Computed binding of a minibinder to an LXG domain: point mutations and their predicted effects

The target is an LXG domain-containing protein from Loigolactobacillus rennini, possibly shown here as a single domain. Every structure described below is a computed model, and each verdict on binding is read from the modelled interface; nothing is measured.

Target sequence: MTQIDLQRRYLQCVTFMITKLKMYVQGFRDYYQHYQALPTGKAADAERQALAVNFQRSLMNFKKLIHRFQALEVPVQYQQQHKLLVSLYQTYVTSLTTLAAALTDQKETASVEALQQRCQQSLVQIRTGLTTAYQLKQAF

The binder is an 82-residue minibinder, which serves as the first parent.

Starting design: MSDFDDDDFFDDDDELIFEFFERAGLPDLSPEELHEFLDDEDDDEESQLFFLRIYMKYRRRRGLEDDEEDEELFRLFRRRRR

Predicted starting complex, target first:
Amino acid sequence: MTQIDLQRRYLQCVTFMITKLKMYVQGFRDYYQHYQALPTGKAADAERQALAVNFQRSLMNFKKLIHRFQALEVPVQYQQQHKLLVSLYQTYVTSLTTLAAALTDQKETASVEALQQRCQQSLVQIRTGLTTAYQLKQAF
Amino acid sequence: MSDFDDDDFFDDDDELIFEFFERAGLPDLSPEELHEFLDDEDDDEESQLFFLRIYMKYRRRRGLEDDEEDEELFRLFRRRRR
């Protein structure tokens, strides 16, 4: 494989990863929103647990995706950017893991909302890292 | 002015994804090459279909629509794997 082919292949893999990130983010948001929309009280406990289980399952699959991304052959000119992206994805996974545990433990609404905001902040940092580290639409 | 409001992060992500599509040279791939790439990178049909939806949105946005190529892409992704 030529260096140009490796660079193109790597960017294609990053692109695919970003589309998968969008898909998983949409799923996490949907589970969270459904969970928060349920009435308080024990009548909805089984549905809350089912949503928490689905959130955990989606998170498990997302972690597998990140492991595959980490294992990519990385062209020399992208090695620093790749390490940054992996670190940002891992920070997001850590935030999601904390939120998933809070959903499973049925923590108070305000605590769950704060954890969701941390997940959102981590996601914004991924977006910023993609934009700046790969020098896509830089502000001029 | 855009009149959409419910997917601001995803709309921004779509523009970012579109720039990656161009930079990665995805429009230069034939439908067969794109299908082989996605099949090699992921066995998950859901992820492949999600990618294709965004890719088709990109093609419409950039005026790259081609009925023959689009039909070939959908034909390749409808092929049974199970």

In its modelled pose, the first helix of the binder supplies much of the contact. Phe20 covers Val14, Thr15, Ile18, Tyr134 and Leu136 of the target, with Ile17 and Ala24 alongside. Phe37 and Leu38 on helix 2, and Phe50, Phe51 and Ile54 on helix 3, extend this greasy surface. Around it, acidic binder residues meet basic target residues: Asp12 pairs with Arg127, Asp14 with Lys22, Asp28 with Arg8 and Asp42 with Lys20.

The first mutant is D28E + E46I. In the parent, Asp28, in a loop, forms a salt bridge with target Arg8, and Glu46 on helix 3 lies against Met23. Predicted binding is unchanged, and the parent stays. Glu28 keeps the salt bridge, as expected when the negative charge is retained, while Ile46 only grazes Met23.

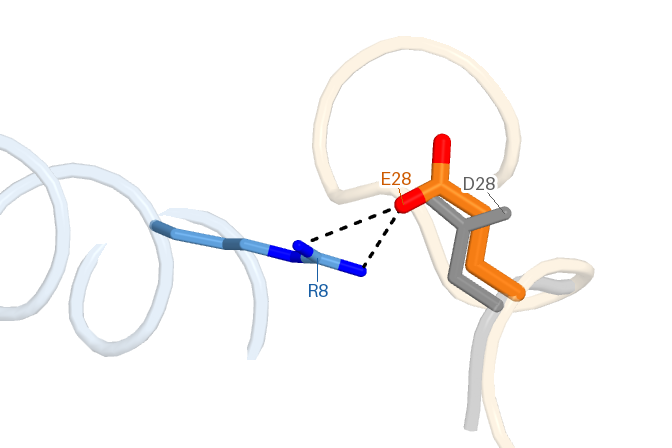
Close-up of D28E, with the old side chain in gray, the new one in orange and target Arg8 in blue. Throughout, dashed lines are the polar contacts of just the one model drawn; a bond that most other predictions lack is treated as absent in the text.

The second mutant, F20M + F21H + R23E + A24Q, alters one stretch of helix 1. Besides the broad contact of Phe20, the parent has Phe21 against Thr15, Arg23 hydrogen-bonded to Tyr78 and to the backbone of Tyr134, and Ala24 against Leu11 and Gln12, with its backbone hydrogen-bonded to Gln12. The mutations are predicted to weaken binding greatly, so the parent stays. The model does not place the new side chains reliably. Adding polarity and a reversed charge to a largely greasy contact may contribute, but the four mutations cannot be separated.

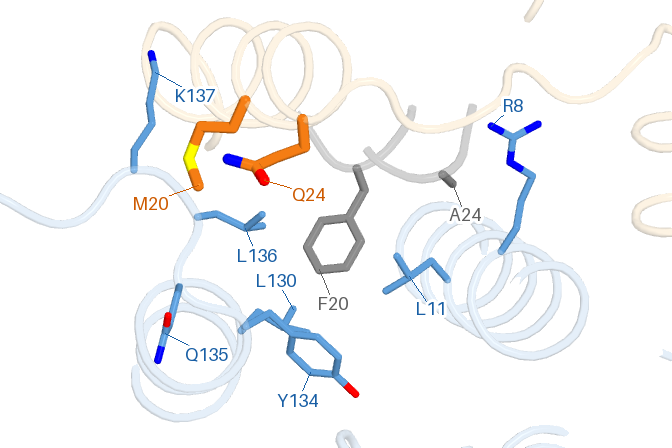
Close-up of F20M and A24Q laid onto the earlier design's pose, with target residues including Leu11, Leu130, Tyr134 and Leu136.

The third mutant is L16I + E19P + R23V + E46K. On helix 1 of the parent, Leu16 lies against Leu130, Glu19 lightly touches Leu136 and Lys137, and Arg23 makes its hydrogen bonds to Tyr78 and Tyr134; on helix 3, Glu46 meets Met23. The predicted effect is strongly negative, and the parent is kept. The binder shifts in its pose. Ile16 and Pro19 gain contacts, and Val23 reaches Leu136, but Phe20 leaves Thr15 and Ala24 leaves Gln12. Proline disfavors a regular helix, which is a likely contributor, though not an isolated one.

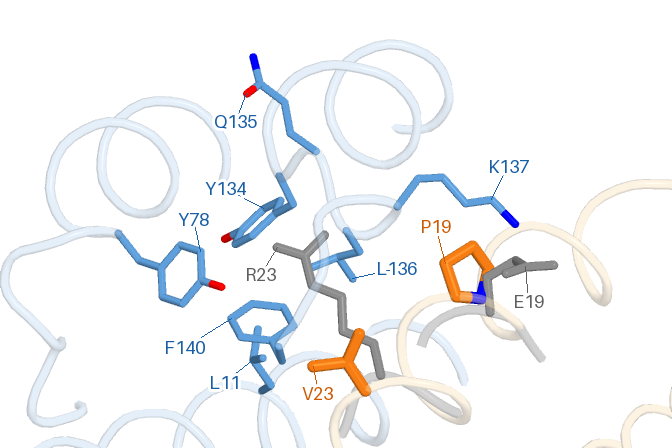
Close-up of R23V and E19P, with target residues including Tyr78, Tyr134, Leu136 and Lys137.

The fourth mutant is E19S + D42N. Glu19 makes only its light contact with Leu136 and Lys137, whereas Asp42, in a loop, rests on Phe16 and Lys20 and forms a salt bridge with Lys20. Predicted binding stays level, so the parent does too. Ser19 grazes Gln135, and Asn42, which lacks the negative charge, has no lasting contact. That salt bridge is apparently not essential in the model.

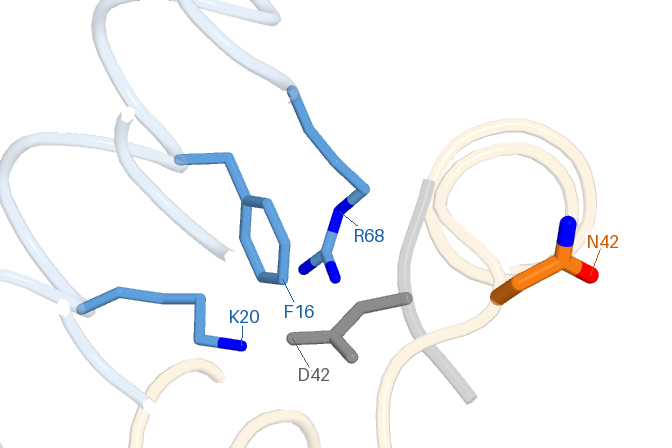
Close-up of D42N, with target residues Phe16, Lys20 and Arg68.

The fifth mutant is D12Y + E19K + R23M + L38M. The parent's Asp12 forms a salt bridge with Arg127, Glu19 touches the target lightly, Arg23 hydrogen-bonds to Tyr78 and Tyr134, and Leu38 on helix 2 covers Phe16. The predicted effect is neutral; the parent remains. Tyr12 still lies on Arg127, Lys19 on Tyr134, and Met38 on Phe16. Met23 gives up the hydrogen bonds but covers Leu11, Tyr134 and Lys137, and this greasy contact may compensate.

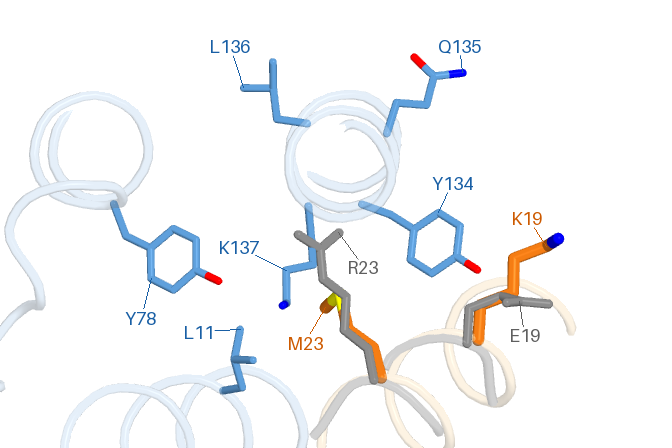
Close-up of R23M and E19K, with target residues including Leu11, Tyr78, Tyr134 and Lys137.

The sixth mutant is D6E + F10N + F21Y + F51R. Asp6 has no lasting target contact in the parent; Phe10, also in a loop, lies on Lys22, Phe21 on Thr15, and Phe51 on Phe16 and Thr19. The mutations are predicted to destabilize the complex, and the parent stays. Glu6 remains without contact, Asn10 only brushes Lys22, and Tyr21 adds Thr19. Arg51 still covers Phe16 and Thr19 but sits near Lys20, where the two positive charges probably repel. Its share of the loss is not isolated.

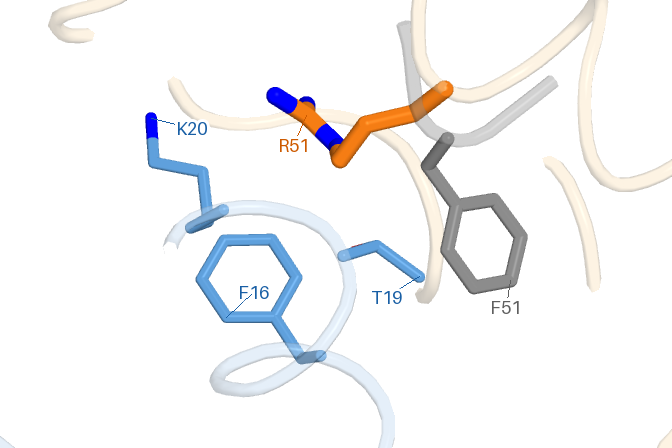
Close-up of F51R, with target residues Phe16, Thr19 and Lys20.

The seventh mutant is D12E + D14G + F21M + E41K. In the parent, Asp12 and Asp14 form salt bridges with Arg127 and Lys22, Phe21 rests on Thr15, and Glu41 on helix 2 rests on Phe16. Predicted binding is about the same, and the parent is retained. Glu12 keeps its salt bridge, Gly14 has no side chain with which to keep the other, and Met21 still covers Thr15. Lys41 stays on Phe16, and its backbone hydrogen-bonds to Arg68. The model thus seems to tolerate losing the Lys22 pairing.

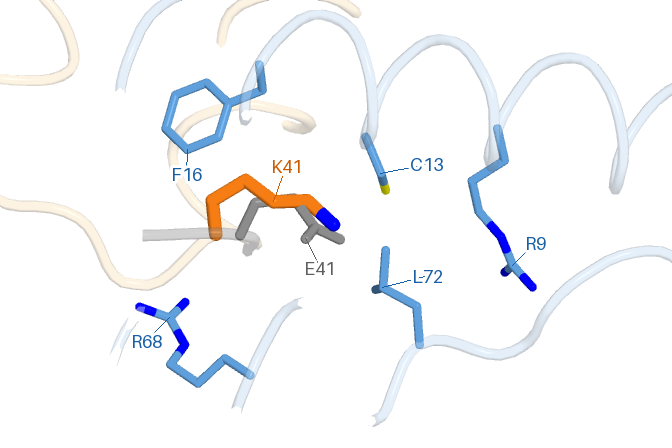
Close-up of E41K, with target residues Arg9, Cys13, Phe16, Arg68 and Leu72.

The eighth mutant is R23L + L26M. Arg23 makes the hydrogen bonds to Tyr78 and the Tyr134 backbone, and Leu26, in the loop after helix 1, covers Gln12. The pair is predicted to strengthen binding, and this mutant becomes the parent. Leu23 now lies on Leu11, and Met26 covers both Gln12 and Thr15. Exchanging a charged side chain for a greasy one beside Leu11 is a plausible reason, although the two mutations are not tested apart.

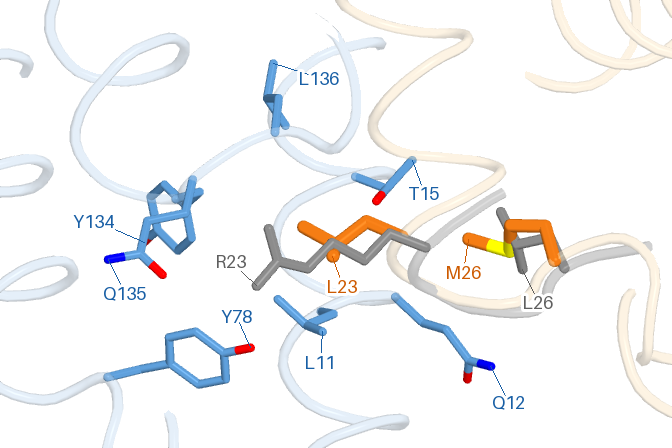
Close-up of R23L and L26M, with target residues including Leu11, Gln12, Thr15 and Tyr134.

The ninth mutant is D12E + F20M. In the new parent, Asp12 has no lasting contact, while Phe20 covers Val14, Thr15, Ile18, Leu130, Tyr134 and Leu136, and its backbone hydrogen-bonds to Thr15. Predicted binding does not change appreciably, so the parent stands. Glu12 forms a salt bridge with Arg127. Met20 touches fewer residues but keeps Thr15, Ile18, Tyr134 and Leu136, perhaps because it is also large and greasy.

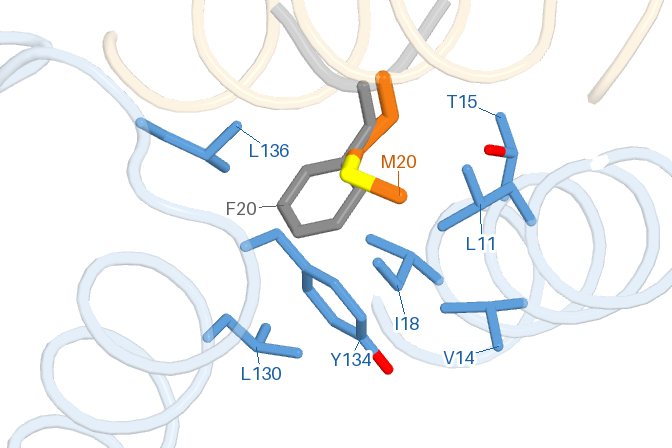
Close-up of F20M in the ninth mutant, with target residues including Thr15, Ile18, Tyr134 and Leu136.

The tenth mutant is F20M + D28E + E41Q + E68A. Phe20 has the broad contact just described, Asp28 pairs with Arg8, Glu41 forms a salt bridge with Arg9 and covers Cys13 and Phe16, and Glu68 on helix 4 has no lasting target contact. Predicted binding is improved, and this mutant becomes the parent. Met20 keeps the same four neighbors as before, and Glu28 keeps its salt bridge. Gln41 loses Arg9 but stays on Phe16, with its backbone hydrogen-bonded to Arg68; Ala68 remains without contact. These contacts do not show which mutation brings the gain.

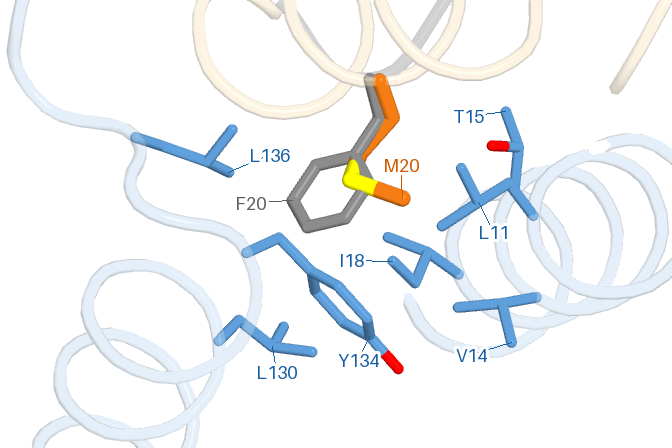
Close-up of F20M in the tenth mutant, with target residues including Thr15, Ile18, Leu130 and Tyr134.

The eleventh mutant is D12E + S47Q. Asp12 has no lasting contact in the current parent, and Ser47 on helix 3 lies against Lys20. The predicted effect is negative, and the parent stays. Glu12 also lacks contact. Gln47 hydrogen-bonds to Lys20 and Tyr24 and covers Lys20 and Met23, while neighboring Glu46 loses Met23. The added contacts do not explain the weaker prediction; the larger side chain may fit less well there.

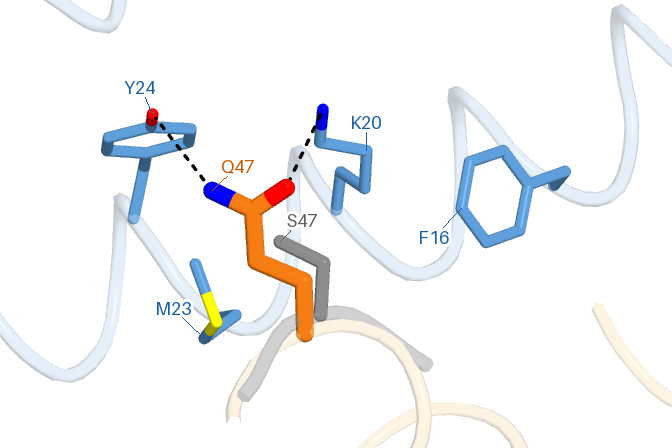
Close-up of S47Q, with target residues Phe16, Lys20, Met23 and Tyr24.

The twelfth mutant is L16I + D39E. Leu16 covers Ile18, Leu130 and Leu136, and Asp39 on helix 2 has no lasting contact. Predicted binding holds steady, and so does the parent. Ile16 lies on Arg127 and Leu136, while Glu39 still touches nothing consistently. Leucine and isoleucine are similar in size and greasiness, which probably explains the small effect.

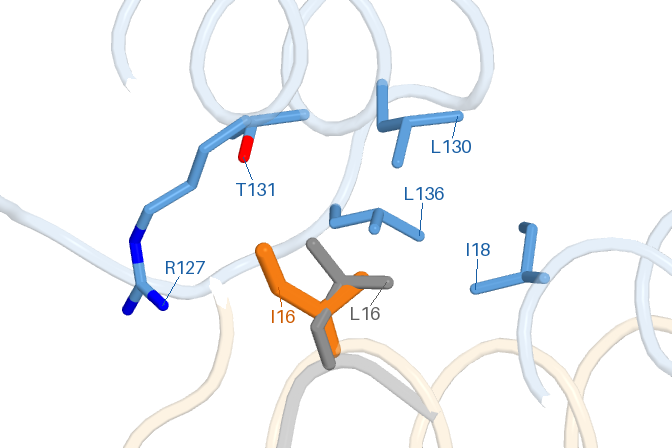
Close-up of L16I, with target residues Ile18, Arg127, Leu130, Thr131 and Leu136.

The thirteenth mutant is F9W + F10Y, in the loop before helix 1. Phe9 makes slight contact with Gln120 and Leu123, and Phe10 covers Leu21, Lys22 and Val25. Predicted binding is again unchanged, leaving the parent in place. Trp9 now rests on Lys22 and Gln26, whereas Tyr10 only skims Lys22, Arg29 and Arg127. The aromatic contact appears to pass from one position to the other.

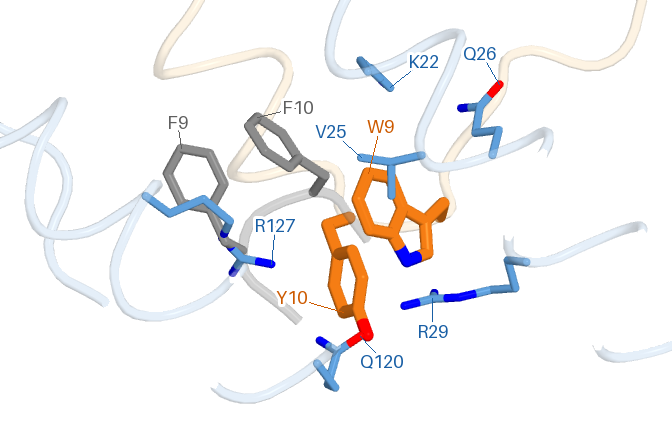
Close-up of F9W and F10Y, with the old binder laid onto the new pose and target residues including Lys22, Val25, Gln26 and Arg127.

The fourteenth mutant is D12E + E19A. Asp12 has no lasting contact; Glu19 covers Leu136, and its side chain hydrogen-bonds to the backbone of Lys137. The predicted effect is negligible, and the parent is unchanged. Glu12 remains without contact, and Ala19 keeps Leu136 but cannot make the side-chain hydrogen bond, which therefore looks dispensable in the model.

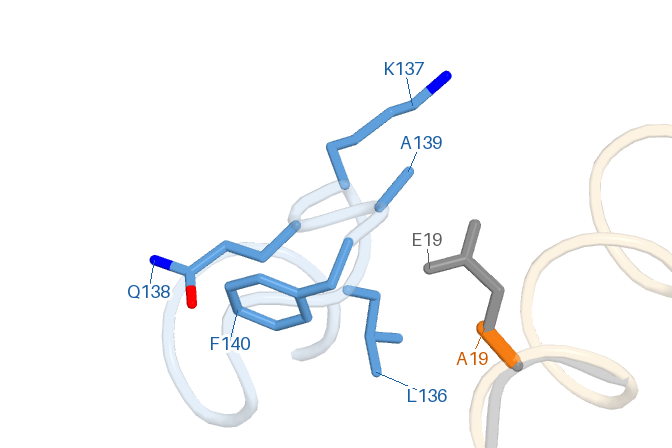
Close-up of E19A, with target residues Leu136, Lys137, Gln138, Ala139 and Phe140.

The fifteenth mutant is F9K + A24L + L29H + F37L. Phe9 and Leu29, both in loops, touch the target only slightly. Ala24 covers Leu11 and Gln12, with its backbone hydrogen-bonded to Gln12, and Phe37 covers Arg9, Gln12, Cys13 and Phe16. Predicted binding is greatly reduced, and the parent stays. Lys9 and His29 have no lasting contact. Leu24 adds Thr15 but loses the backbone hydrogen bond, and Leu37 keeps only Gln12 and Phe16. The smaller side chain at 37 may cover too little, but the four effects remain entangled.

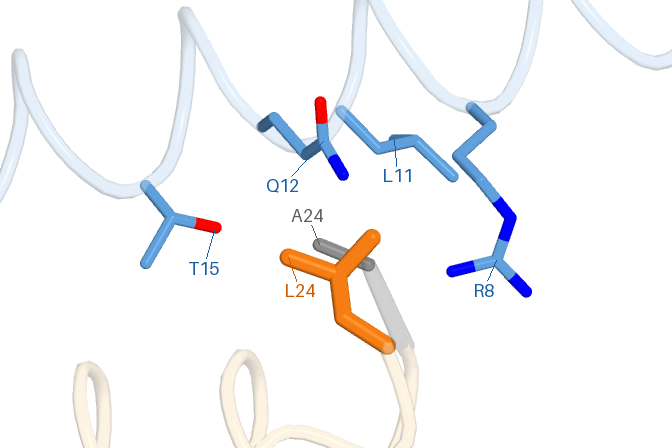
Close-up of A24L, with target residues Arg8, Leu11, Gln12 and Thr15.

The sixteenth mutant is E28D + F51Y. Glu28 forms the salt bridge with Arg8, and Phe51 covers Phe16 and Thr19. Predicted binding is once more unchanged, and the parent is kept. Asp28 preserves the salt bridge. Tyr51 retains both contacts, adds Thr15 and hydrogen-bonds to it; keeping the aromatic ring probably preserves most of what Phe51 provides.

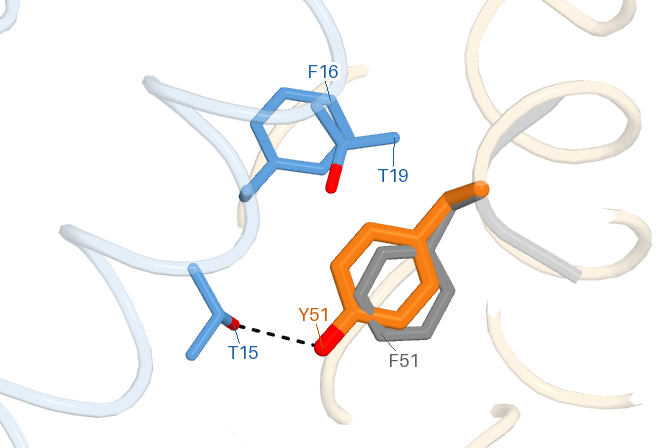
Close-up of F51Y, with target residues Thr15, Phe16 and Thr19.

The best design overall is the tenth mutant, which carries R23L + L26M + F20M + D28E + E41Q + E68A relative to the start and is predicted to bind better than it.

Final design: MSDFDDDDFFDDDDELIFEMFELAGMPELSPEELHEFLDDQDDDEESQLFFLRIYMKYRRRRGLEDDAEDEELFRLFRRRRR

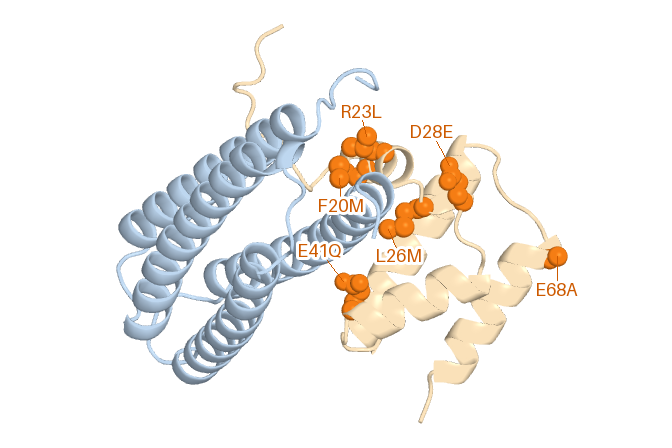
The whole final complex, with the target in pale blue, the binder in pale orange and the side chains that differ from the start as orange spheres.

Taken together, the predictions favor a binder that lays a greasy helix 1 across Leu11, Thr15, Ile18, Leu130, Tyr134 and Leu136 of the target. Position 16 accepts leucine or isoleucine, position 20 phenylalanine or methionine, and position 23 appears to suit leucine, with methionine tolerated. Alanine at 24 is the safer choice, since glutamine and leucine occur there only in groups with large predicted losses. Position 19 tolerates serine, lysine or alanine, but proline is best avoided within this helix. On the other helices, phenylalanine at 37 and an aromatic residue at 51 look favorable around Phe16; arginine at 51 is a poor prospect near Lys20, and serine at 47 looks preferable to glutamine. In the loops, an acidic residue at 28 suits Arg8, and either aspartate or glutamate serves. Other salt bridges, at 12, 14 and 42, can be lost without a predicted penalty, so charge pairing seems to support the greasy contact rather than replace it. Where mutations are only tested in groups, as at 24, 37 and 51, these preferences remain tentative.